User: The target is a hydrolase from Alistipes, or possibly one domain of it.

Target sequence: MAVRNATIAVDFDGTVVTHAYPHIGMDAGAVPVLRELVRNDCRLILLTMRSGHLLDDAVRWFRERDIPLYAVNDNPTQHAWSSSPKVHADLYIDDSALGCPIRFMEGVSRAVADWQEIRRQLVRDGYLD

Starting binder sequence: SPFLEEAKEAYRENKFKALWLIMRKMEEGSEEAVREAVRAGREILRNSKNPRKARDFREGFRFYARFYLRQTSNPRVREIIEELLRELS

In silico complex, binder last:
């Protein structure tokens, strides 16, 4: 059975969308995979360097694509059991993380997270069916 | 109300489906729509039997309430949301 109720932290620029900060890049193939995780009752935390109106833009991007976020740059229940400033999650997906699969999309000069491979790993590790 | 019943049914299926419906209602932006969204979220929390599911819903509801508060300049809507956020704190 799939792992349910996991908390998954995901970066935005270079991970969910291609690098184009401060603008929003192209979808890296993340949308269907993130929707699957939500259907499995996973809590999605957007973990991003974006702030102010640029952060609002990213949150709106998820909303417009029907991907509910649990929190941004925070795990709201963490303070009940830890004072650590690290945002706790069971899994972190970030193109800058060592081991994150990356690829080059046509017409894009910087690598972005490889969501086909990420999906395979999520299935392998029991987060998805 | 029809929306309240829809949101309650969605919650039985999946906590985030209910949250999505409430978020979309709140985004309609009128005082009436926001009150309806807030009422639905309150009712779901009042009647939820599963503490973990209710907590997850509550945190998402708080997140979107805060998000929408930053987006609206309507003083009546802001008052409704600020009251909700105090209640959820």
């Amino acid at each position: 059975m799939a792992v349910r109720n996991a908390t998954i932290a995901v970066d935005f620029d270079g991970t969910v969308v291609t690098h184009a900060y401060p603008h929003i890049g192209m979808d890296a193939g993340a949308v269907p995979v993130l929707r699957e995780l939500v259907r499995n009752d996973c809590r999605l935390i957007l973990l991003t360097m974006r702030s102010g109106h640029l952060l609002d833009d990213a949150v709106r991007w998820f909303r417009e694509r029907d991907i509910p976020l649990y929190a941004v740059n925070d795990n709201p229940t963490q303070h009940a059991w830890s004072s650590s400033p690290k945002v706790h999650a069971d899994l972190y997906i970030d193109d800058s993380a060592l081991g994150c699969p990356i690829r080059f999309m046509e017409g894009v000069s910087r690598a972005v997270a490889d969501w086909q491979e990420i999906r395979r790993q999520l299935v392998r590790d029991g987060y998805l069916d | 109300s029809p929306f309240l019943e829809e949101a309650k049914e969605a919650y039985r299926e999946n906590k985030f489906k209910a949250l999505w419906l409430i978020m979309r209602k709140m985004e309609e932006g009128s005082e009436e729509a926001v009150r309806e969204a807030v009422r639905a979220g309150r009712e779901i929390l009042r009647n939820s039997k599963n503490p973990r599911k209710a907590r997850d819903f509550r945190e998402g509801f708080r997140f979107y309430a805060r998000f929408y508060l930053r987006q609206t300049s309507n003083p009546r809507v802001r008052e409704i949301i600020e009251e909700l956020l105090r209640e959820l704190s």

Advisor: All structures and binding changes here are computational predictions, not measurements.

User: How is binding affected by F63H in the binder?

Advisor: Negatively, in the prediction. An aromatic, nonpolar side chain in the binder's fourth helix becomes a smaller, more polar ring. Neither version settles into a reliable position on the target, so contacts cannot explain the decline. The starting design remains the reference.

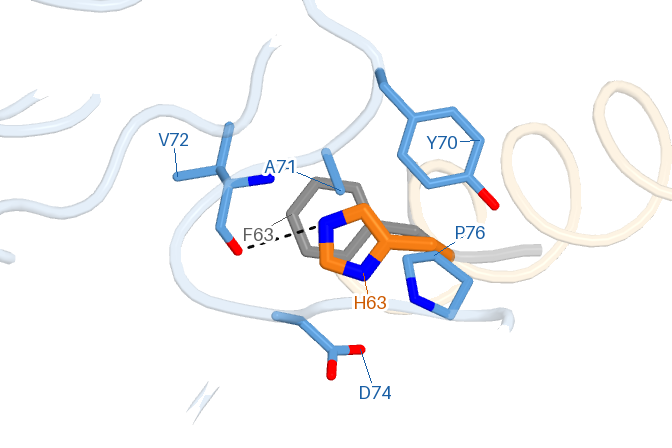
Binder F63H near target Y70, A71 and V72, with the old binder overlaid on the new pose, the old side chain gray, the new one orange and target residues blue. Here and below, any dashes link polar atoms that lie close in one sampled model; the text counts only contacts that most of the models share.

User: How do F16G, R52F and F63Y together affect the thermodynamic favourability of binding?

Advisor: It is predicted to go down. The binder's second helix loses a ring to flexible glycine, while its fourth trades a positive charge for a ring and gains a hydroxyl. The binding mode stays uncertain, and no single replacement can be blamed.

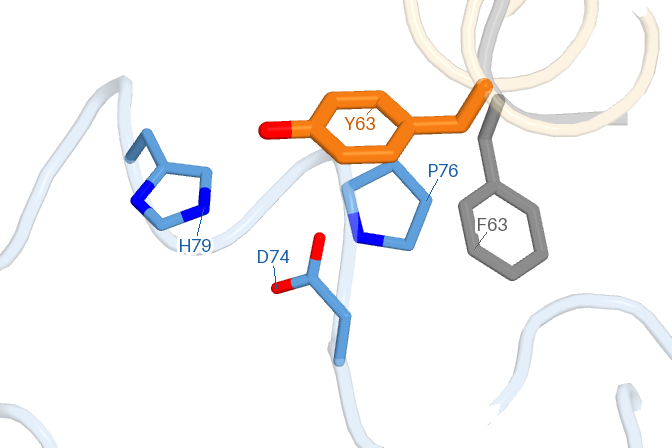
Binder F63Y near target D74, P76 and H79, with the old binder overlaid on the new pose.

User: Would a variant with F16T, D56M and F63W bind less well than the reference?

Advisor: Yes, less well, according to the model. Binder position 16 becomes small and polar, 56 loses its negative charge, and 63 grows bulkier. There is no dependable interface on which to separate their effects.

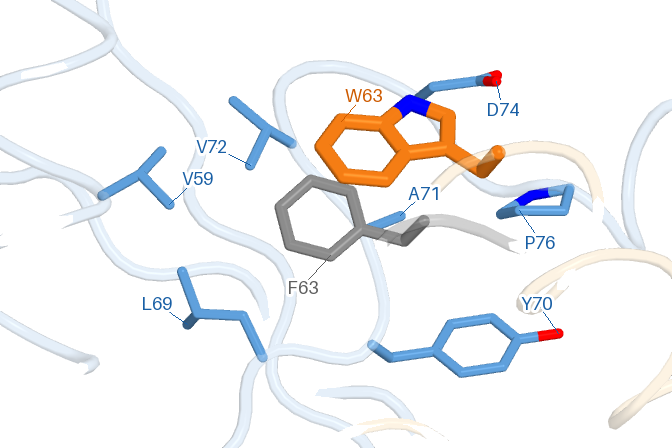
Binder F63W near target V59, L69, Y70, A71 and V72.

User: Tighter or looser binding after F67L?

Advisor: Looser, as modelled. Leucine keeps this spot on the binder's fourth helix hydrophobic but gives up the flat aromatic face. The docking is unresolved before and after, so no particular contact accounts for it.

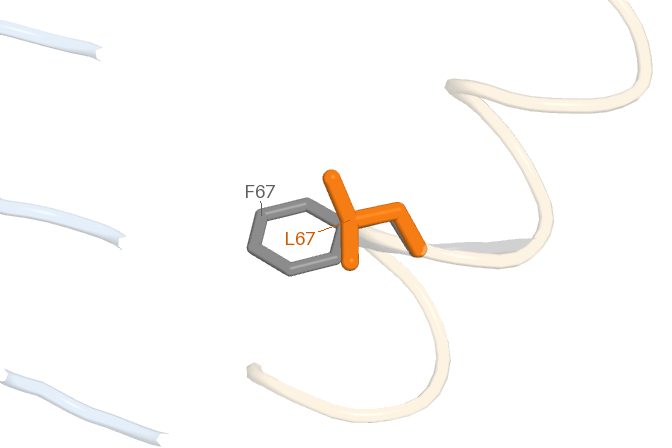
Binder F67L, with the old binder overlaid on the new pose and no target residue close enough to draw.

User: What does E59R do to binding?

Advisor: It is predicted to weaken it. The replacement reverses a charge on the binder's fourth helix, but without a trustworthy placement, the loss cannot be traced to repulsion from any target residue.

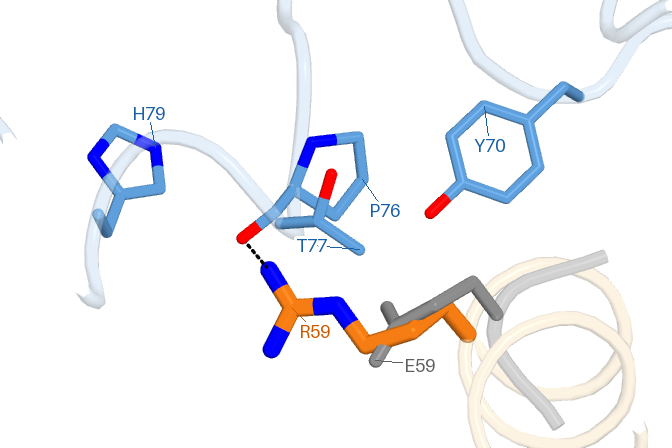
Binder E59R near target Y70, P76, T77 and H79.

User: How does the favourability of binding respond to F67M?

Advisor: The computed favourability goes down. Flexible methionine, like leucine, does worse than phenylalanine here. That may suggest a preference for the ring, though there is still no well-defined complex to show why.

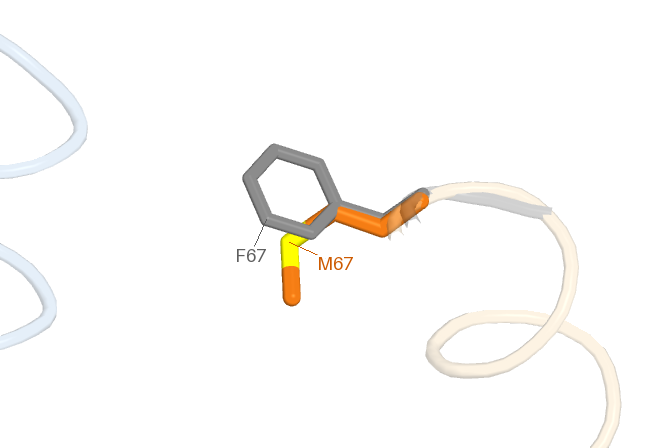
Binder F67M, with the old binder overlaid on the new pose and no target residue within drawing range.

User: Would the K15E variant bind less well than the reference?

Advisor: Yes, it is expected to. A positive charge in the binder's second helix turns negative. The model cannot place either version with confidence, leaving the cause open.

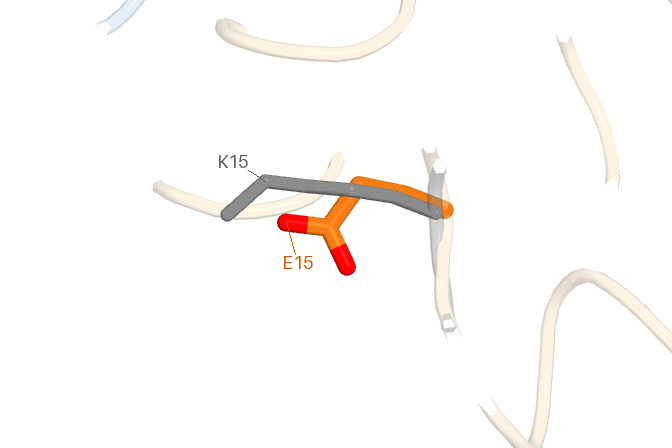
Binder K15E, with the old binder overlaid on the new pose and no target residue near enough to show.

User: Tighter or looser with R55A, F67N and Q71E?

Advisor: The prediction is looser. The binder's fourth helix loses a positive charge, swaps a ring for a small amide and gains a negative charge. No clear interface emerges, and their separate effects are unknown.

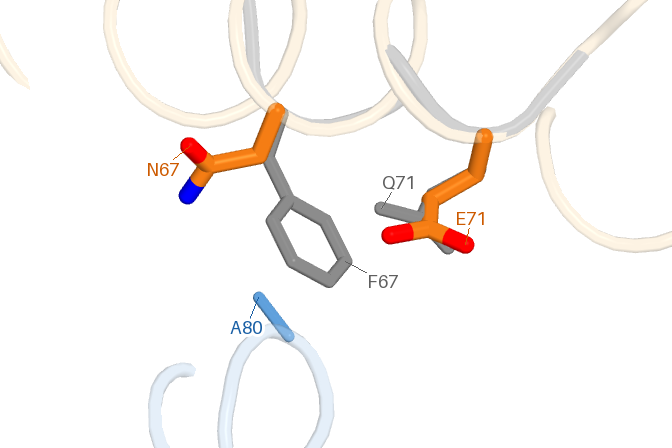
Binder F67N and Q71E near target A80, with the old binder overlaid on the new pose.

User: How is binding affected by E27L, R52K and G60Y?

Advisor: Negatively, by the model's estimate. The binder's second helix exchanges an acid for a hydrophobe, while its fourth keeps a positive charge at 52 and gains a large ring at 60. The placement remains too uncertain to give a reason. The reference is still the starting design.

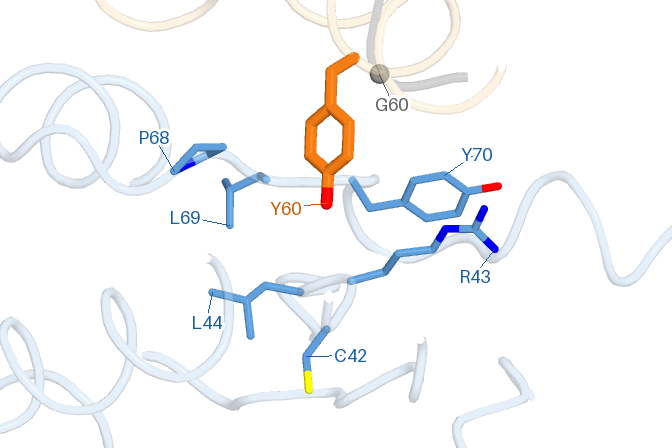
Binder G60Y near target R43, L44, P68, L69 and Y70.

User: What happens to the favourability of binding with Y64F?

Advisor: It goes up, by a large predicted margin. Where the reference has no reliable binding mode, this variant docks confidently, with binder F64, in the fourth helix, lying against the target loop of L69, Y70, A71 and V72.

The replacement removes only a hydroxyl. Burying that group without a hydrogen-bond partner is costly, so a plain ring plausibly suits this largely nonpolar patch better. This variant becomes the reference.

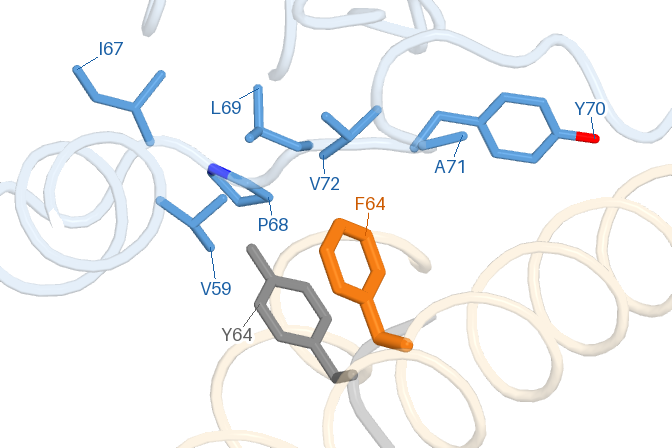
Binder Y64F near target L69, Y70, A71 and V72.

User: Would the W20L variant bind less well than this reference?

Advisor: No, it is predicted to bind better. Binder W20, in the second helix, rests against target F62, R63, I67, P68 and L69. Leucine keeps R63, I67 and P68, gives up F62 and L69, and adds target D66. A smaller hydrophobe may let the helix seat more comfortably, though the contacts alone do not establish that. W20L is carried forward.

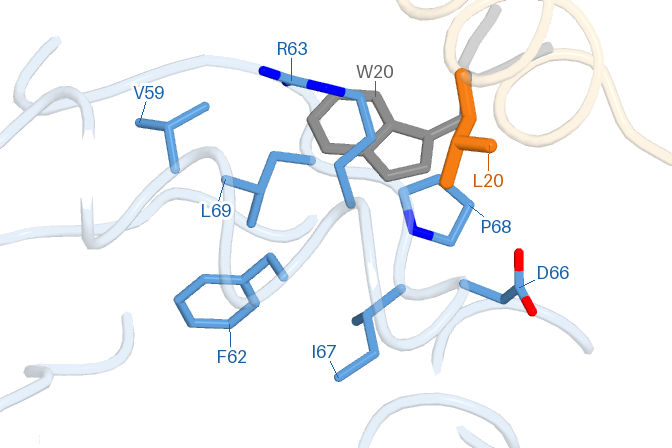
Binder W20L near target F62, R63, D66, I67, P68 and L69.

User: Tighter or looser after F16W, M23I and E59N?

Advisor: Tighter, in the model. Binder W16 keeps the phenylalanine's contacts with target R43, P68 and Y70, extends to V38 and D41, and hydrogen-bonds to the backbone of D41 and C42. Tryptophan offers both a broader face and an NH donor that phenylalanine lacks. Binder I23 leans on target R63, whereas the methionine has no consistent partner. Binder N59 stays against target Y70 and P76, as the glutamate does, and adds a hydrogen bond to Y70.

Nearby, binder N14 gains hydrogen bonds to target D41 and the R39 backbone, and binder K15 trades its salt bridge with target D41 for a hydrogen bond to target N5. Binder R24 loses its bond to the target R63 backbone, and binder F63 leaves target D74. The credit cannot be divided among the replacements, and all three enter the reference.

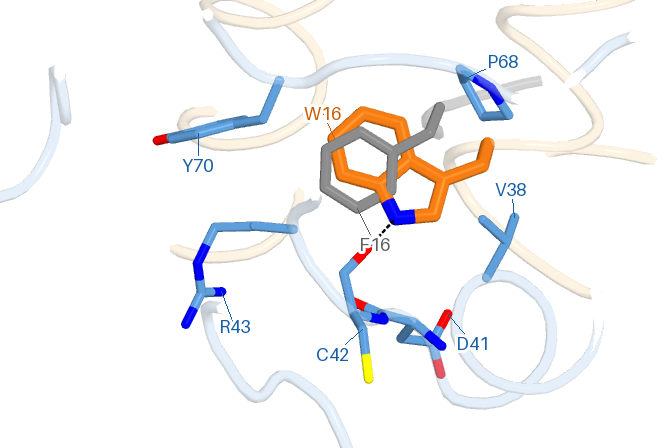
Binder F16W near target V38, D41, C42, R43, P68 and Y70.

User: How does Y68D affect binding?

Advisor: Negatively, the model predicts. Binder Y68, in the fourth helix, has no lasting target contact, while aspartate forms a salt bridge with target R63. Binder Q71 also gains a hydrogen bond to target D56, and binder R24 no longer sits near the like charge of target R63.

However, binder F63 comes away from target L69 and Y70, while binder F64 picks up L69. The disturbed aromatic packing may cost more than the polar gains return. The reference keeps Y68.

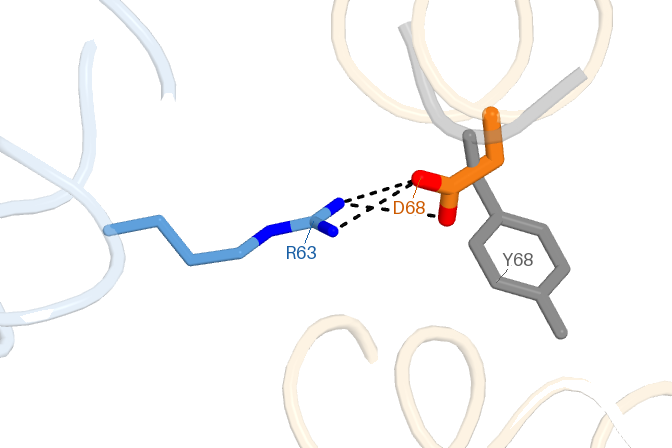
Binder Y68D near target R63.

User: How is the thermodynamic favourability of binding affected by E27A?

Advisor: It drops sharply in the prediction. Binder E27, in the second helix, lies against target R63 and forms a salt bridge with it. Alanine has neither the reach nor the charge, and the variant no longer docks reliably. That pairing probably anchors the helix, and it may also offset the positive charge of binder R24 nearby. E27 stays.

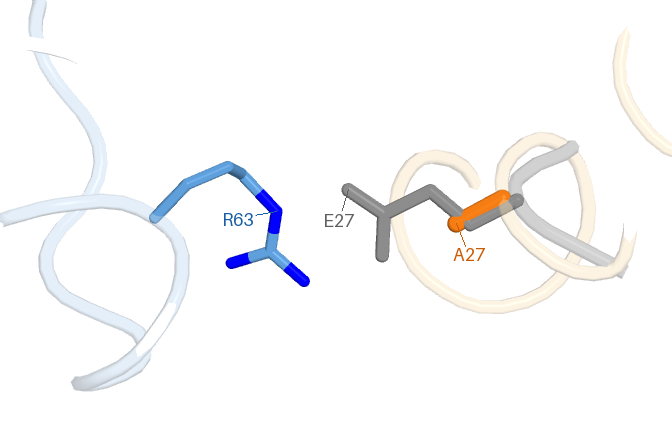
Binder E27A near target R63, with the variant overlaid on the earlier design's pose.

User: Would the A18G variant bind less well than the reference?

Advisor: No, about as well, as computed. Neither residue at this position in the binder's second helix consistently touches the target. Binder R24 loses its unfavourable closeness to target R63, with no evident benefit. The reference is unchanged.

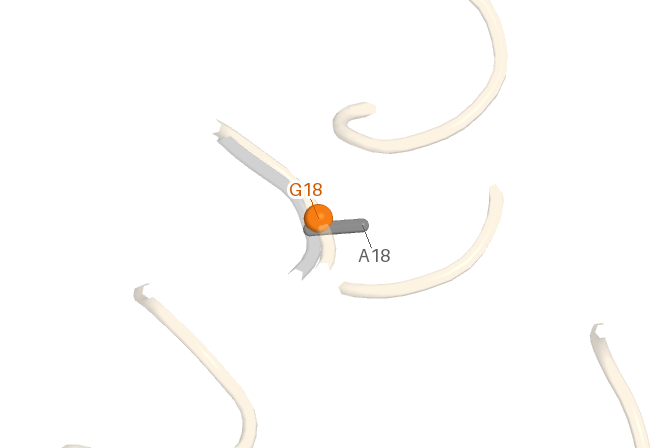
Binder A18G, with no target residue close enough to draw.

User: Tighter or looser after S73K?

Advisor: Neither, really, in the prediction. This binder loop position makes no regular contact as serine or lysine, so the added charge appears to have nothing to act on. The reference keeps serine.

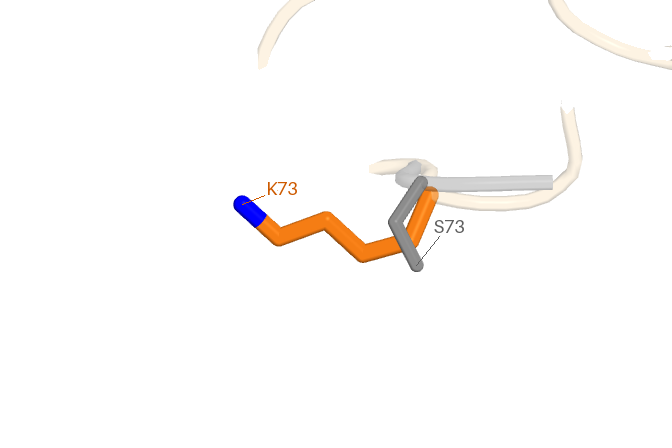
Binder S73K, with no target residue within drawing range.

User: How is binding affected by K15P, F67L and Q71N?

Advisor: Very negatively, according to the model. In the reference, binder K15 hydrogen-bonds to target N5 and the D41 backbone, binder F67 rests on target D56, V59 and R60, and binder Q71 hydrogen-bonds to target R60. The variant has no dependable binding mode.

Proline removes the lysine's amino group and can distort a helix, leucine offers less surface, and asparagine has a shorter reach. Any of these could contribute, and none is kept.

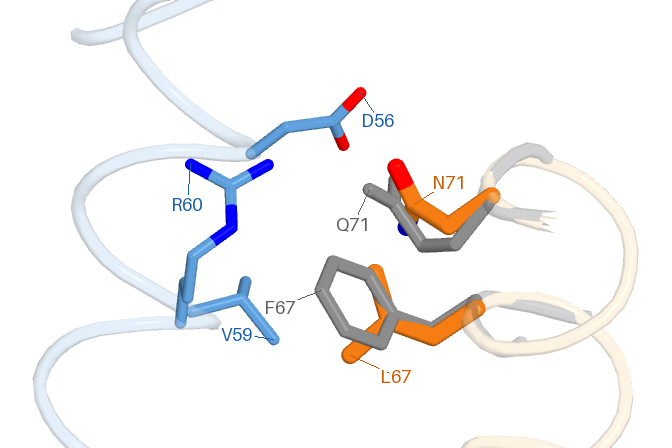
Binder F67L and Q71N near target D56, V59 and R60, with the variant overlaid on the earlier design's pose.

User: Which design is best overall?

Advisor: The one carrying Y64F, W20L, F16W, M23I and E59N. It has a confidently modelled interface and is predicted to bind far better than the start.

Its sequence: SPFLEEAKEAYRENKWKALLLIIRKMEEGSEEAVREAVRAGREILRNSKNPRKARDFRNGFRFFARFYLRQTSNPRVREIIEELLRELS

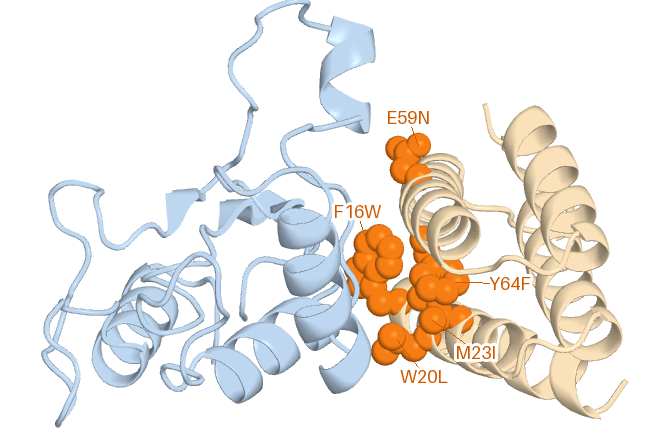
The whole final complex, with the target pale blue, the binder pale orange and side chains that differ from the start as orange spheres.

User: What does this target want from a binder?

Advisor: The predictions favour nonpolar packing from the binder's second and fourth helices, bordered by polar partners. On the fourth, binder F63 covers target V59 and the L69–V72 loop, and binder F67 lies on the target helix at D56, V59 and R60. Binder position 64 does much better as phenylalanine than tyrosine, although in the final design its ring sits against target R63 instead of the loop.

On the second helix, the model prefers leucine to tryptophan at binder position 20, beside target D66 and P68, and depends strongly on binder E27 pairing with target R63. It also favours, as a group, a large hydrogen-bonding aromatic at binder position 16, a branched hydrophobe at 23 and a neutral amide at 59.

Around these, binder N14, K15 and Q71 supply hydrogen bonds. Binder R24, D56 and R70 form salt bridges with target D66, R43 and D56, respectively, though their separate worth is untested.

The predictions argue against restoring the hydroxyl at binder position 64, removing the acid at 27, or adding a salt bridge at the expense of aromatic packing. They also lean against replacing binder F63 or F67, though that evidence comes from uncertain poses or combined replacements. The changes tried at binder positions 18 and 73, which lack steady contacts, make little predicted difference.